# Reshaping a minibinder against a Shewanella DUF3261 protein

Our target was a DUF3261 domain-containing protein from Shewanella, possibly a single domain of it: MRSIVCLLLLGIISGCQSSHRWQQTCVPLAATANYCLAPLPWQQHVTPLPADIAQQVRFEHNGKAQELLLQLQFAPENEIMVGLAPLGQSLFTLSFDGNTLNSEHSVLLASNFRGDYLMAVQQLVYWPAAMVQQAIPEANIRDFRCQQGYCRELTLNGKMLASIHYEQTPGWQSPVAVELPDANLRLTIKPM

We began with this 63-residue minibinder: MSESESEAERIAIAFAYEIIKSIIKGSKNAKARFRIFIKKFEKIISRSPIVQKLVRYIERRLQ

The predicted pose of the binder on its target:
């Protein structure tokens, strides 16, 4: 009888590779509603490949405001999000290939940091409405002209899950304000 | 140079040193950090010989 053990040992290096490489990342927007990360729109040929962009993100939680600097790098097969503190310290790198989110964090980053939420917020803001709707099927999405710009709202049973205000035409060049009520989280995004 | 511009210069120098540290460590993020740096400190870069020297050094290292 031949020993098959050597072939199985080679599989140990990648033991769960085939079963877990393509896990979908989901984040709760409410107790009863998860947003599961959508594919990249340019991978789906829904939009053109965006130009790389830097952003200043200011977020408020529990009365404290913090600033994050982002470099977004868009390629045909993935997106890279590099996060820096205001003085240039590296905080994290996120890589998303349209299916799997990978994350590298600085040891100095707060343990409650959620890169998956940041990626979800990006999709809520920048992805086409149809793709966002597929990522959270139970919610209702509305894009409409509001008093001082453009708005996107996600609701479930009359409850606000997300409120997004674009100061200009929706897109990467517009300043944006985001509110996630259940997370008690407010963000502003300014292109640099 | 005003006091706010002098503070911006100090911050720019600190930021540039973080980029240089990442280059020395061989970090993949040095180019991304440099792109943010250029956009954030555009005014100070145009006016500060110290920051200009740091920019040229980083450019040479990143090719």
């Amino acid at each position: 009888m031949r020993s098959i053990v050597c072939l199985l040992l080679l599989g140990i290096i990648s033991g769960c590779q085939s079963s877990h490489r393509w896990q979908q990342t989901c984040v709760p927007l409410a107790a009863t509603a998860n947003y599961c990360l959508a594919p990249l729109p340019w991978q789906q040929h829904v939009t053109p490949l965006p130009a790389d962009i830097a952003q200043q993100v200011r977020f408020e939680h529990n009365g404290k405001a913090q600033e994050l600097l982002l470099q977004l790098q868009f390629a045909p097969e993935n997106e890279i999000m590099v996060g820096l503190a205001p003085l240039g310290q590296s905080l994290f790198t996120l890589s998303f290939d349209g299916n799997t989110l990978n994350s590298e964090h600085s040891v100095l980053l707060a343990s409650n940091f959620r890169g998956d939420y940041l990626m979800a917020v990006q999709q809520l803001v920048y992805w086409p409405a149809a793709m966002v709707q597929q990522a959270i099927p139970e919610a209702n999405i509305r894009d409409f002209r509001c008093q001082q710009g453009y708005c996107r709202e996600l609701t479930l049973n009359g409850k606000m899950l997300a409120s997004i205000h674009y100061e200009q035409t929706p897109g990467w060049q517009s300043p944006v304000a985001v509110e996630l009520p259940d997370a008690n989280l407010r963000l502003t995004i300014k292109p640099m | 140079m005003s006091e706010s511009e002098s503070e911006a210069e100090r911050i720019a120098i600190a930021f540039a040193y973080e980029i240089i540290k990442s280059i020395i460590k061989g970090s993949k993020n040095a180019k991304a950090r440099f792109r943010i740096f250029i956009k954030k400190f555009e005014k100070i870069i145009s006016r500060s010989p110290i920051v200009q020297k740091l920019v040229r050094y980083i450019e040479r290292r990143l090719q």

The site lay across the target's strands, where L69, L70, V82 and L84 offered hydrophobic surface beside polar Q71 and T93. Loops contributed D52, M192 and the stretch from P86 to S90. All the structures and binding effects here were computed, not measured in a laboratory.

At each step a script mutated the template, meaning the best design so far. The starting design could not be placed reliably on the target.

## Step 1: F15Y

There was reason to expect that F15Y, which added a hydroxyl to an aromatic ring in the binder's first helix, weakened binding. Neither version docked convincingly, so contacts offered no explanation.

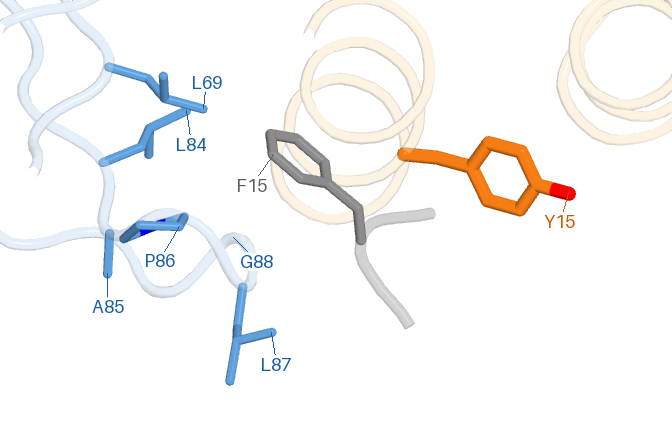
F15Y near target L69, L84 and L87, with the old side chain gray, the new one orange and target residues blue. Here and below, any dashes link polar atoms that lie close in one sampled model; the text follows the consensus of the predictions, so the two can differ.

## Step 2: R33D and R35I

Carrying R33D and R35I, the binder was predicted to be weaker than the template. Its second helix traded two positive charges for an acid and a hydrophobic branch, and its placement stayed uncertain.

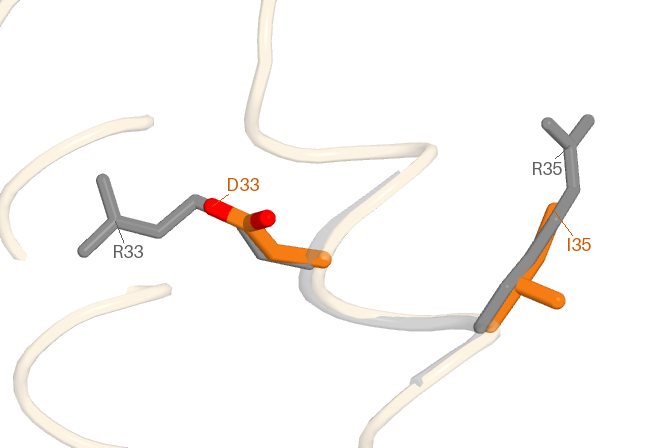
R33D and R35I, with the old binder overlaid on the new pose and no target residue close enough to draw.

## Step 3: N29H

N29H gave a worse binder in the prediction. A bulkier ring replaced a small amide in the second helix, again with no trustworthy contacts to compare.

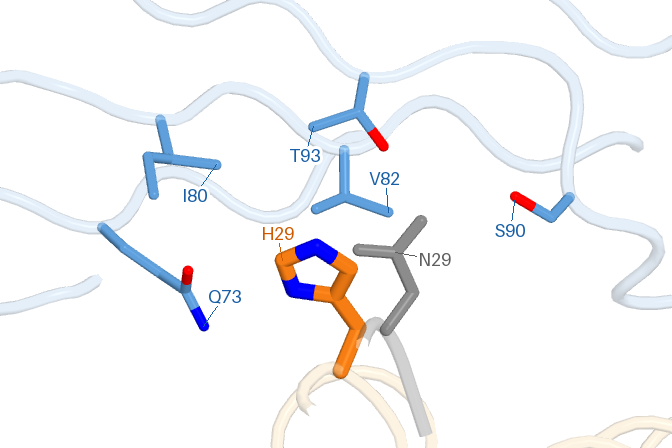
N29H near target V82, S90 and T93.

## Step 4: F15Y and I36F

With F15Y and I36F, the design was modelled to bind less well. Each helix gained bulk, but no clear binding arrangement emerged.

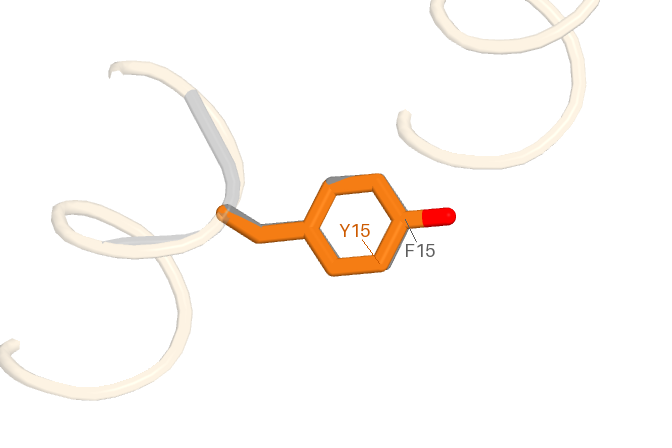
F15Y, with the old binder overlaid on the new pose and no target residue within drawing range.

## Step 5: E18M and K39E

The computed effect of E18M with K39E was unfavorable. The first helix lost an acid and the second had a charge reversed. With the complex still ill defined, we could blame neither individually.

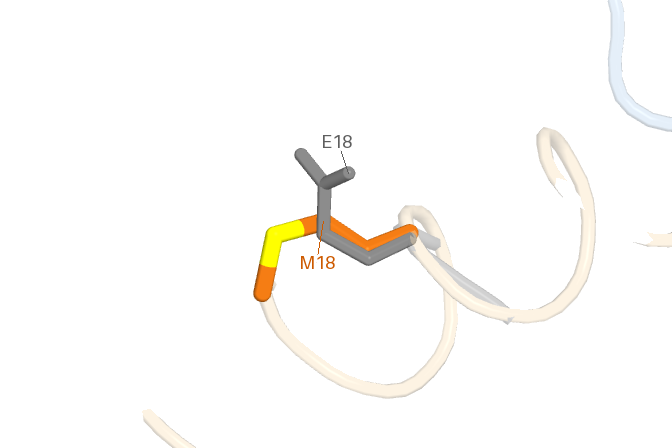
E18M, with the old binder overlaid on the new pose and no target residue nearby.

## Step 6: E18A

Under E18A, predicted affinity went down. Trimming this glutamate to a methyl group left the docking unresolved, and the starting design remained our template.

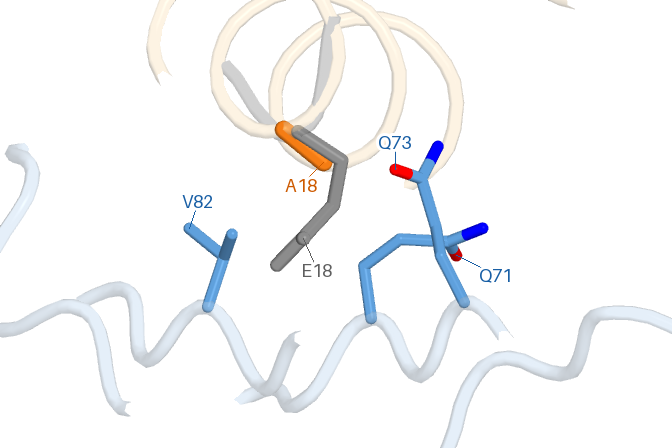
E18A near target Q71, Q73 and V82, with the old binder overlaid on the new pose.

## Step 7: R33Q

We had reason to expect much stronger binding from R33Q. Where the arginine had no dependable contacts, this glutamine in the second helix rested against target L84 and hydrogen-bonded to the backbone of G88. A shorter, uncharged polar side chain plausibly suited a spot where hydrophobic surface met exposed backbone.

Now we could read an interface, and this design became the template.

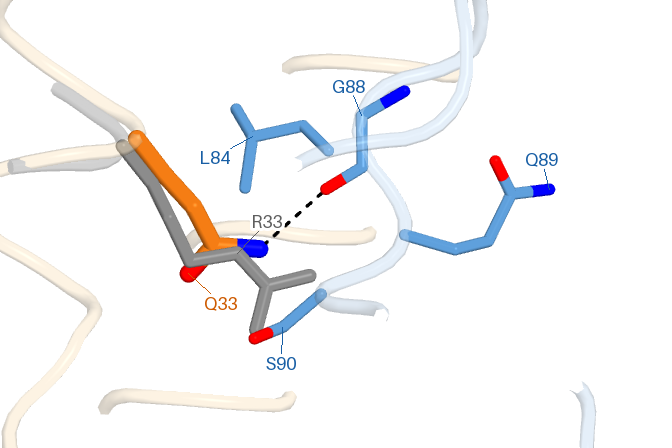
R33Q near target L84, G88, Q89 and S90.

## Step 8: F15H and N29E

With F15H and N29E, the binder was probably far weaker than the template, according to the model. F15 had lain against target L69, L84 and the P86 to G88 loop, while N29 had touched V82 and hydrogen-bonded to S90 and T93.

The variant lost its defined placement. Histidine may have been too polar for that patch, and glutamate lacked the amide's hydrogen-bond donor, but we could not separate their effects.

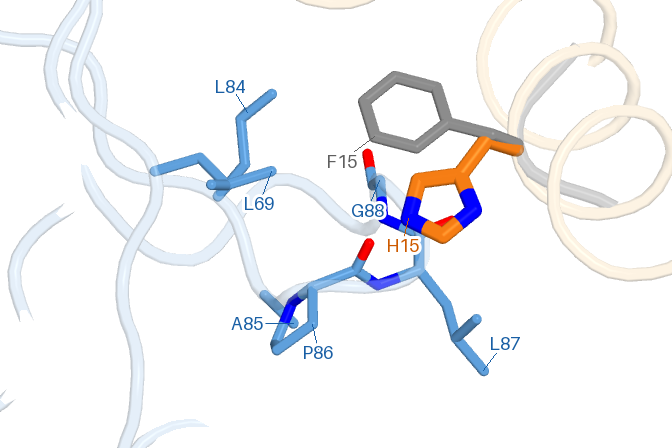
F15H near target L69, L84 and L87, overlaid on the earlier design's pose.

## Step 9: E18Q

E18Q produced a much worse predicted binder. The glutamate had leaned on target G88 and Q89, and with glutamine the docking became unreliable. These side chains are nearly the same shape, so the charge may have mattered, although the contacts showed no salt bridge to explain why.

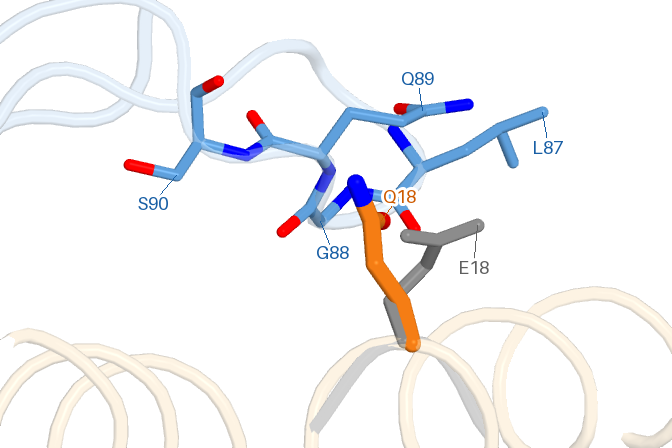
E18Q near target G88 and Q89, overlaid on the earlier design's pose.

## Step 10: E18V and K40R

Together, E18V and K40R were computed to make the design bind far less well. A short, branched side chain replaced the acid beside target G88 and Q89, and a broader charged group replaced the lysine against L69 and M192. No convincing complex remained. Losing E18 might have been enough, so arginine's own effect stayed unknown.

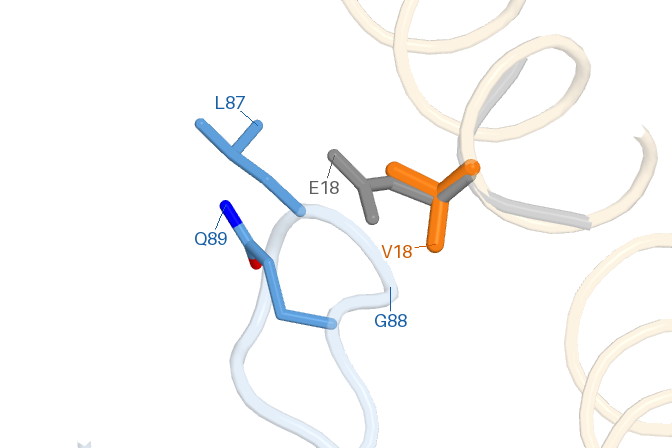
E18V near target L87, G88 and Q89, overlaid on the earlier design's pose.

## Step 11: R35K

The predicted effect of R35K was essentially null. Arginine, in the second helix, had touched target Q71. Lysine kept that contact and added a salt bridge to D52, to no clear benefit. Either long, positive side chain seemed acceptable here, and the template kept its arginine.

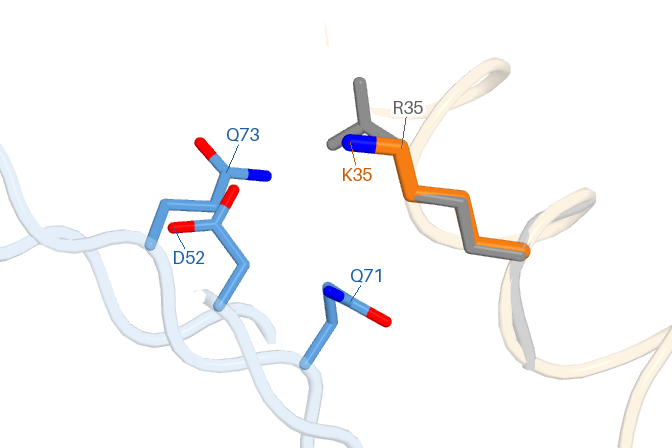
R35K near target D52, Q71 and Q73.

## Step 12: Q33L

Under Q33L, computed affinity fell sharply, and the binder no longer had a well-defined seat. Leucine might suit target L84, but its side chain could not replace glutamine's hydrogen bond to the G88 backbone. Since arginine had also fared poorly, this position apparently needed the right reach and a neutral polar tip.

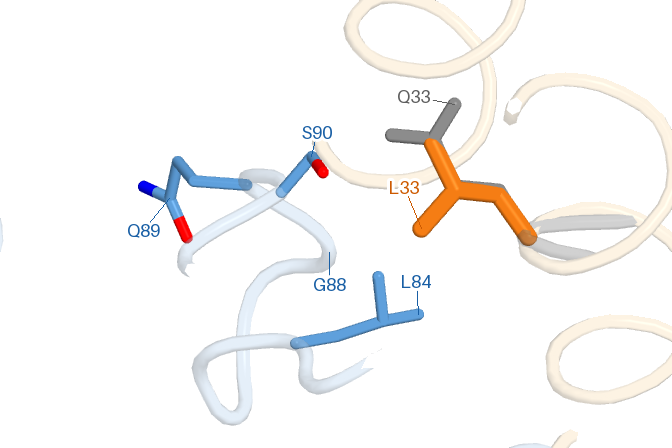
Q33L near target L84 and G88, overlaid on the earlier design's pose.

## Step 13: F15Y

There was reason to expect that F15Y, now on the Q33 template, weakened binding greatly. Phenylalanine had nestled among target L69, L84, P86, L87 and G88, whereas the tyrosine variant could not be placed with confidence. The hydroxyl may have crowded this largely nonpolar patch or lacked a partner, consistent with the earlier tyrosine and histidine results.

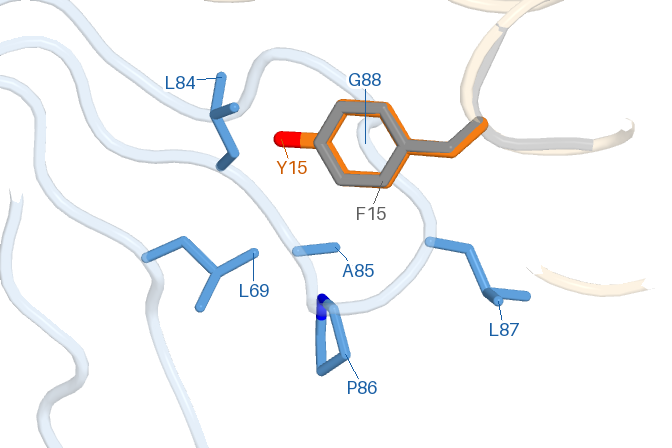
F15Y near target L69, L84 and the P86 to G88 loop, overlaid on the earlier design's pose.

## Step 14: A14I and S27E

Carrying A14I and S27E, the binder was predicted to be stronger than the template. Position 14, in the first helix, only grazed target L87 as either alanine or isoleucine. Position 27, in a binder loop, made no lasting target contact before or after. The contacts did not explain the gain, and neither mutation could take the credit alone. Both entered the template.

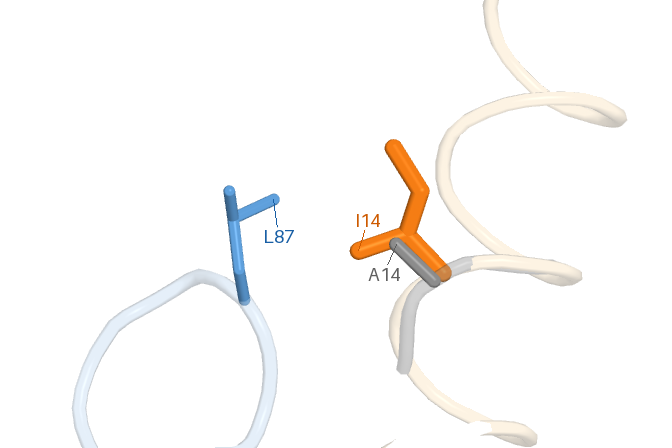
A14I near target L87.

## Step 15: R35H and I36F

R35H with I36F made a far poorer binder in the calculation. In this template, R35 itself formed a salt bridge with target D52 and touched Q71, while I36 sat against L69, L70, Q71 and L84.

The variant's placement became uncertain. A shorter, mostly neutral histidine could have lost the salt bridge, and phenylalanine could have crowded the strands. Either or both might have been responsible.

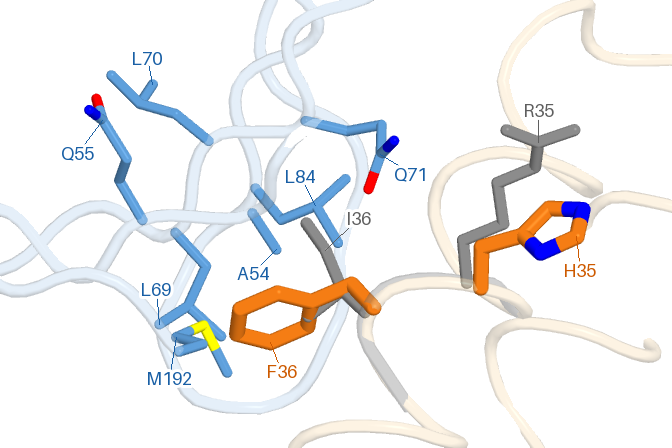
I36F and R35H near target L69, L70, Q71 and L84, overlaid on the earlier design's pose.

## Step 16: E18K and N29R

With E18K and N29R, the design was expected to bind much less well, and it lost its reliable docking. One mutation reversed the charge beside target G88 and Q89. The other put a long, positive side chain where asparagine had met V82, S90 and T93. Both echoed earlier losses at these positions, though their shares here were unknown.

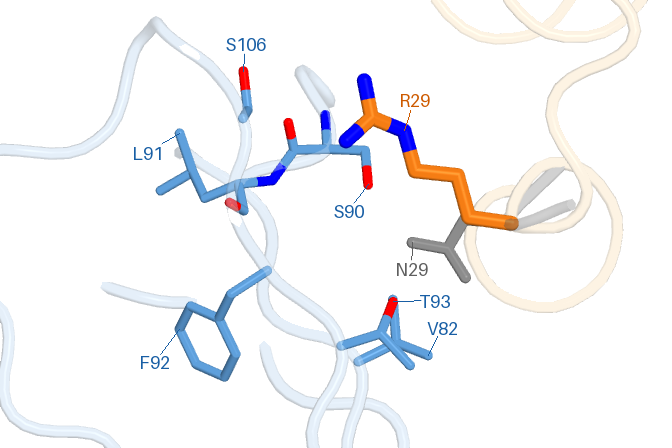
N29R near target V82, S90 and T93, overlaid on the earlier design's pose.

## The resulting design and its site

The best design overall came from step 14 and carried A14I, S27E and R33Q. It had a confidently modelled interface and was predicted to bind far better than the start.

Its sequence was: MSESESEAERIAIIFAYEIIKSIIKGEKNAKAQFRIFIKKFEKIISRSPIVQKLVRYIERRLQ

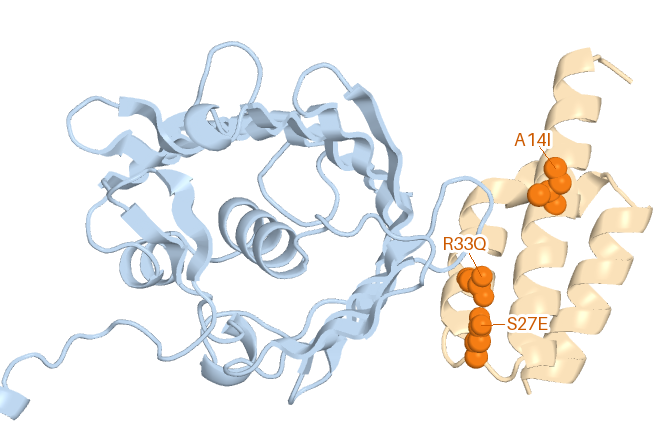
The whole final complex, with the target pale blue, the binder pale orange and the side chains changed from the start as orange spheres.

So what did this target want? Above all, the predictions favored glutamine at binder position 33, meeting target L84 and the G88 backbone. They favored nonpolar F15 and I36 over target L69 and L84, with compact A32 against Q71 and V82.

Around these, they favored a small amide at binder position 29 for target S90 and T93, glutamate at 18 beside G88 and Q89, and arginine or lysine at 35 near D52. Binder K39 and K40 lay against target M192, though neither was tested alone. I14 and E27 helped as a pair, for reasons unknown.

The predictions argued against arginine or leucine at 33, polar rings at 15, and replacing E18 or N29. Histidine at 35 and phenylalanine at 36 also looked risky, but were only tried alongside other mutations.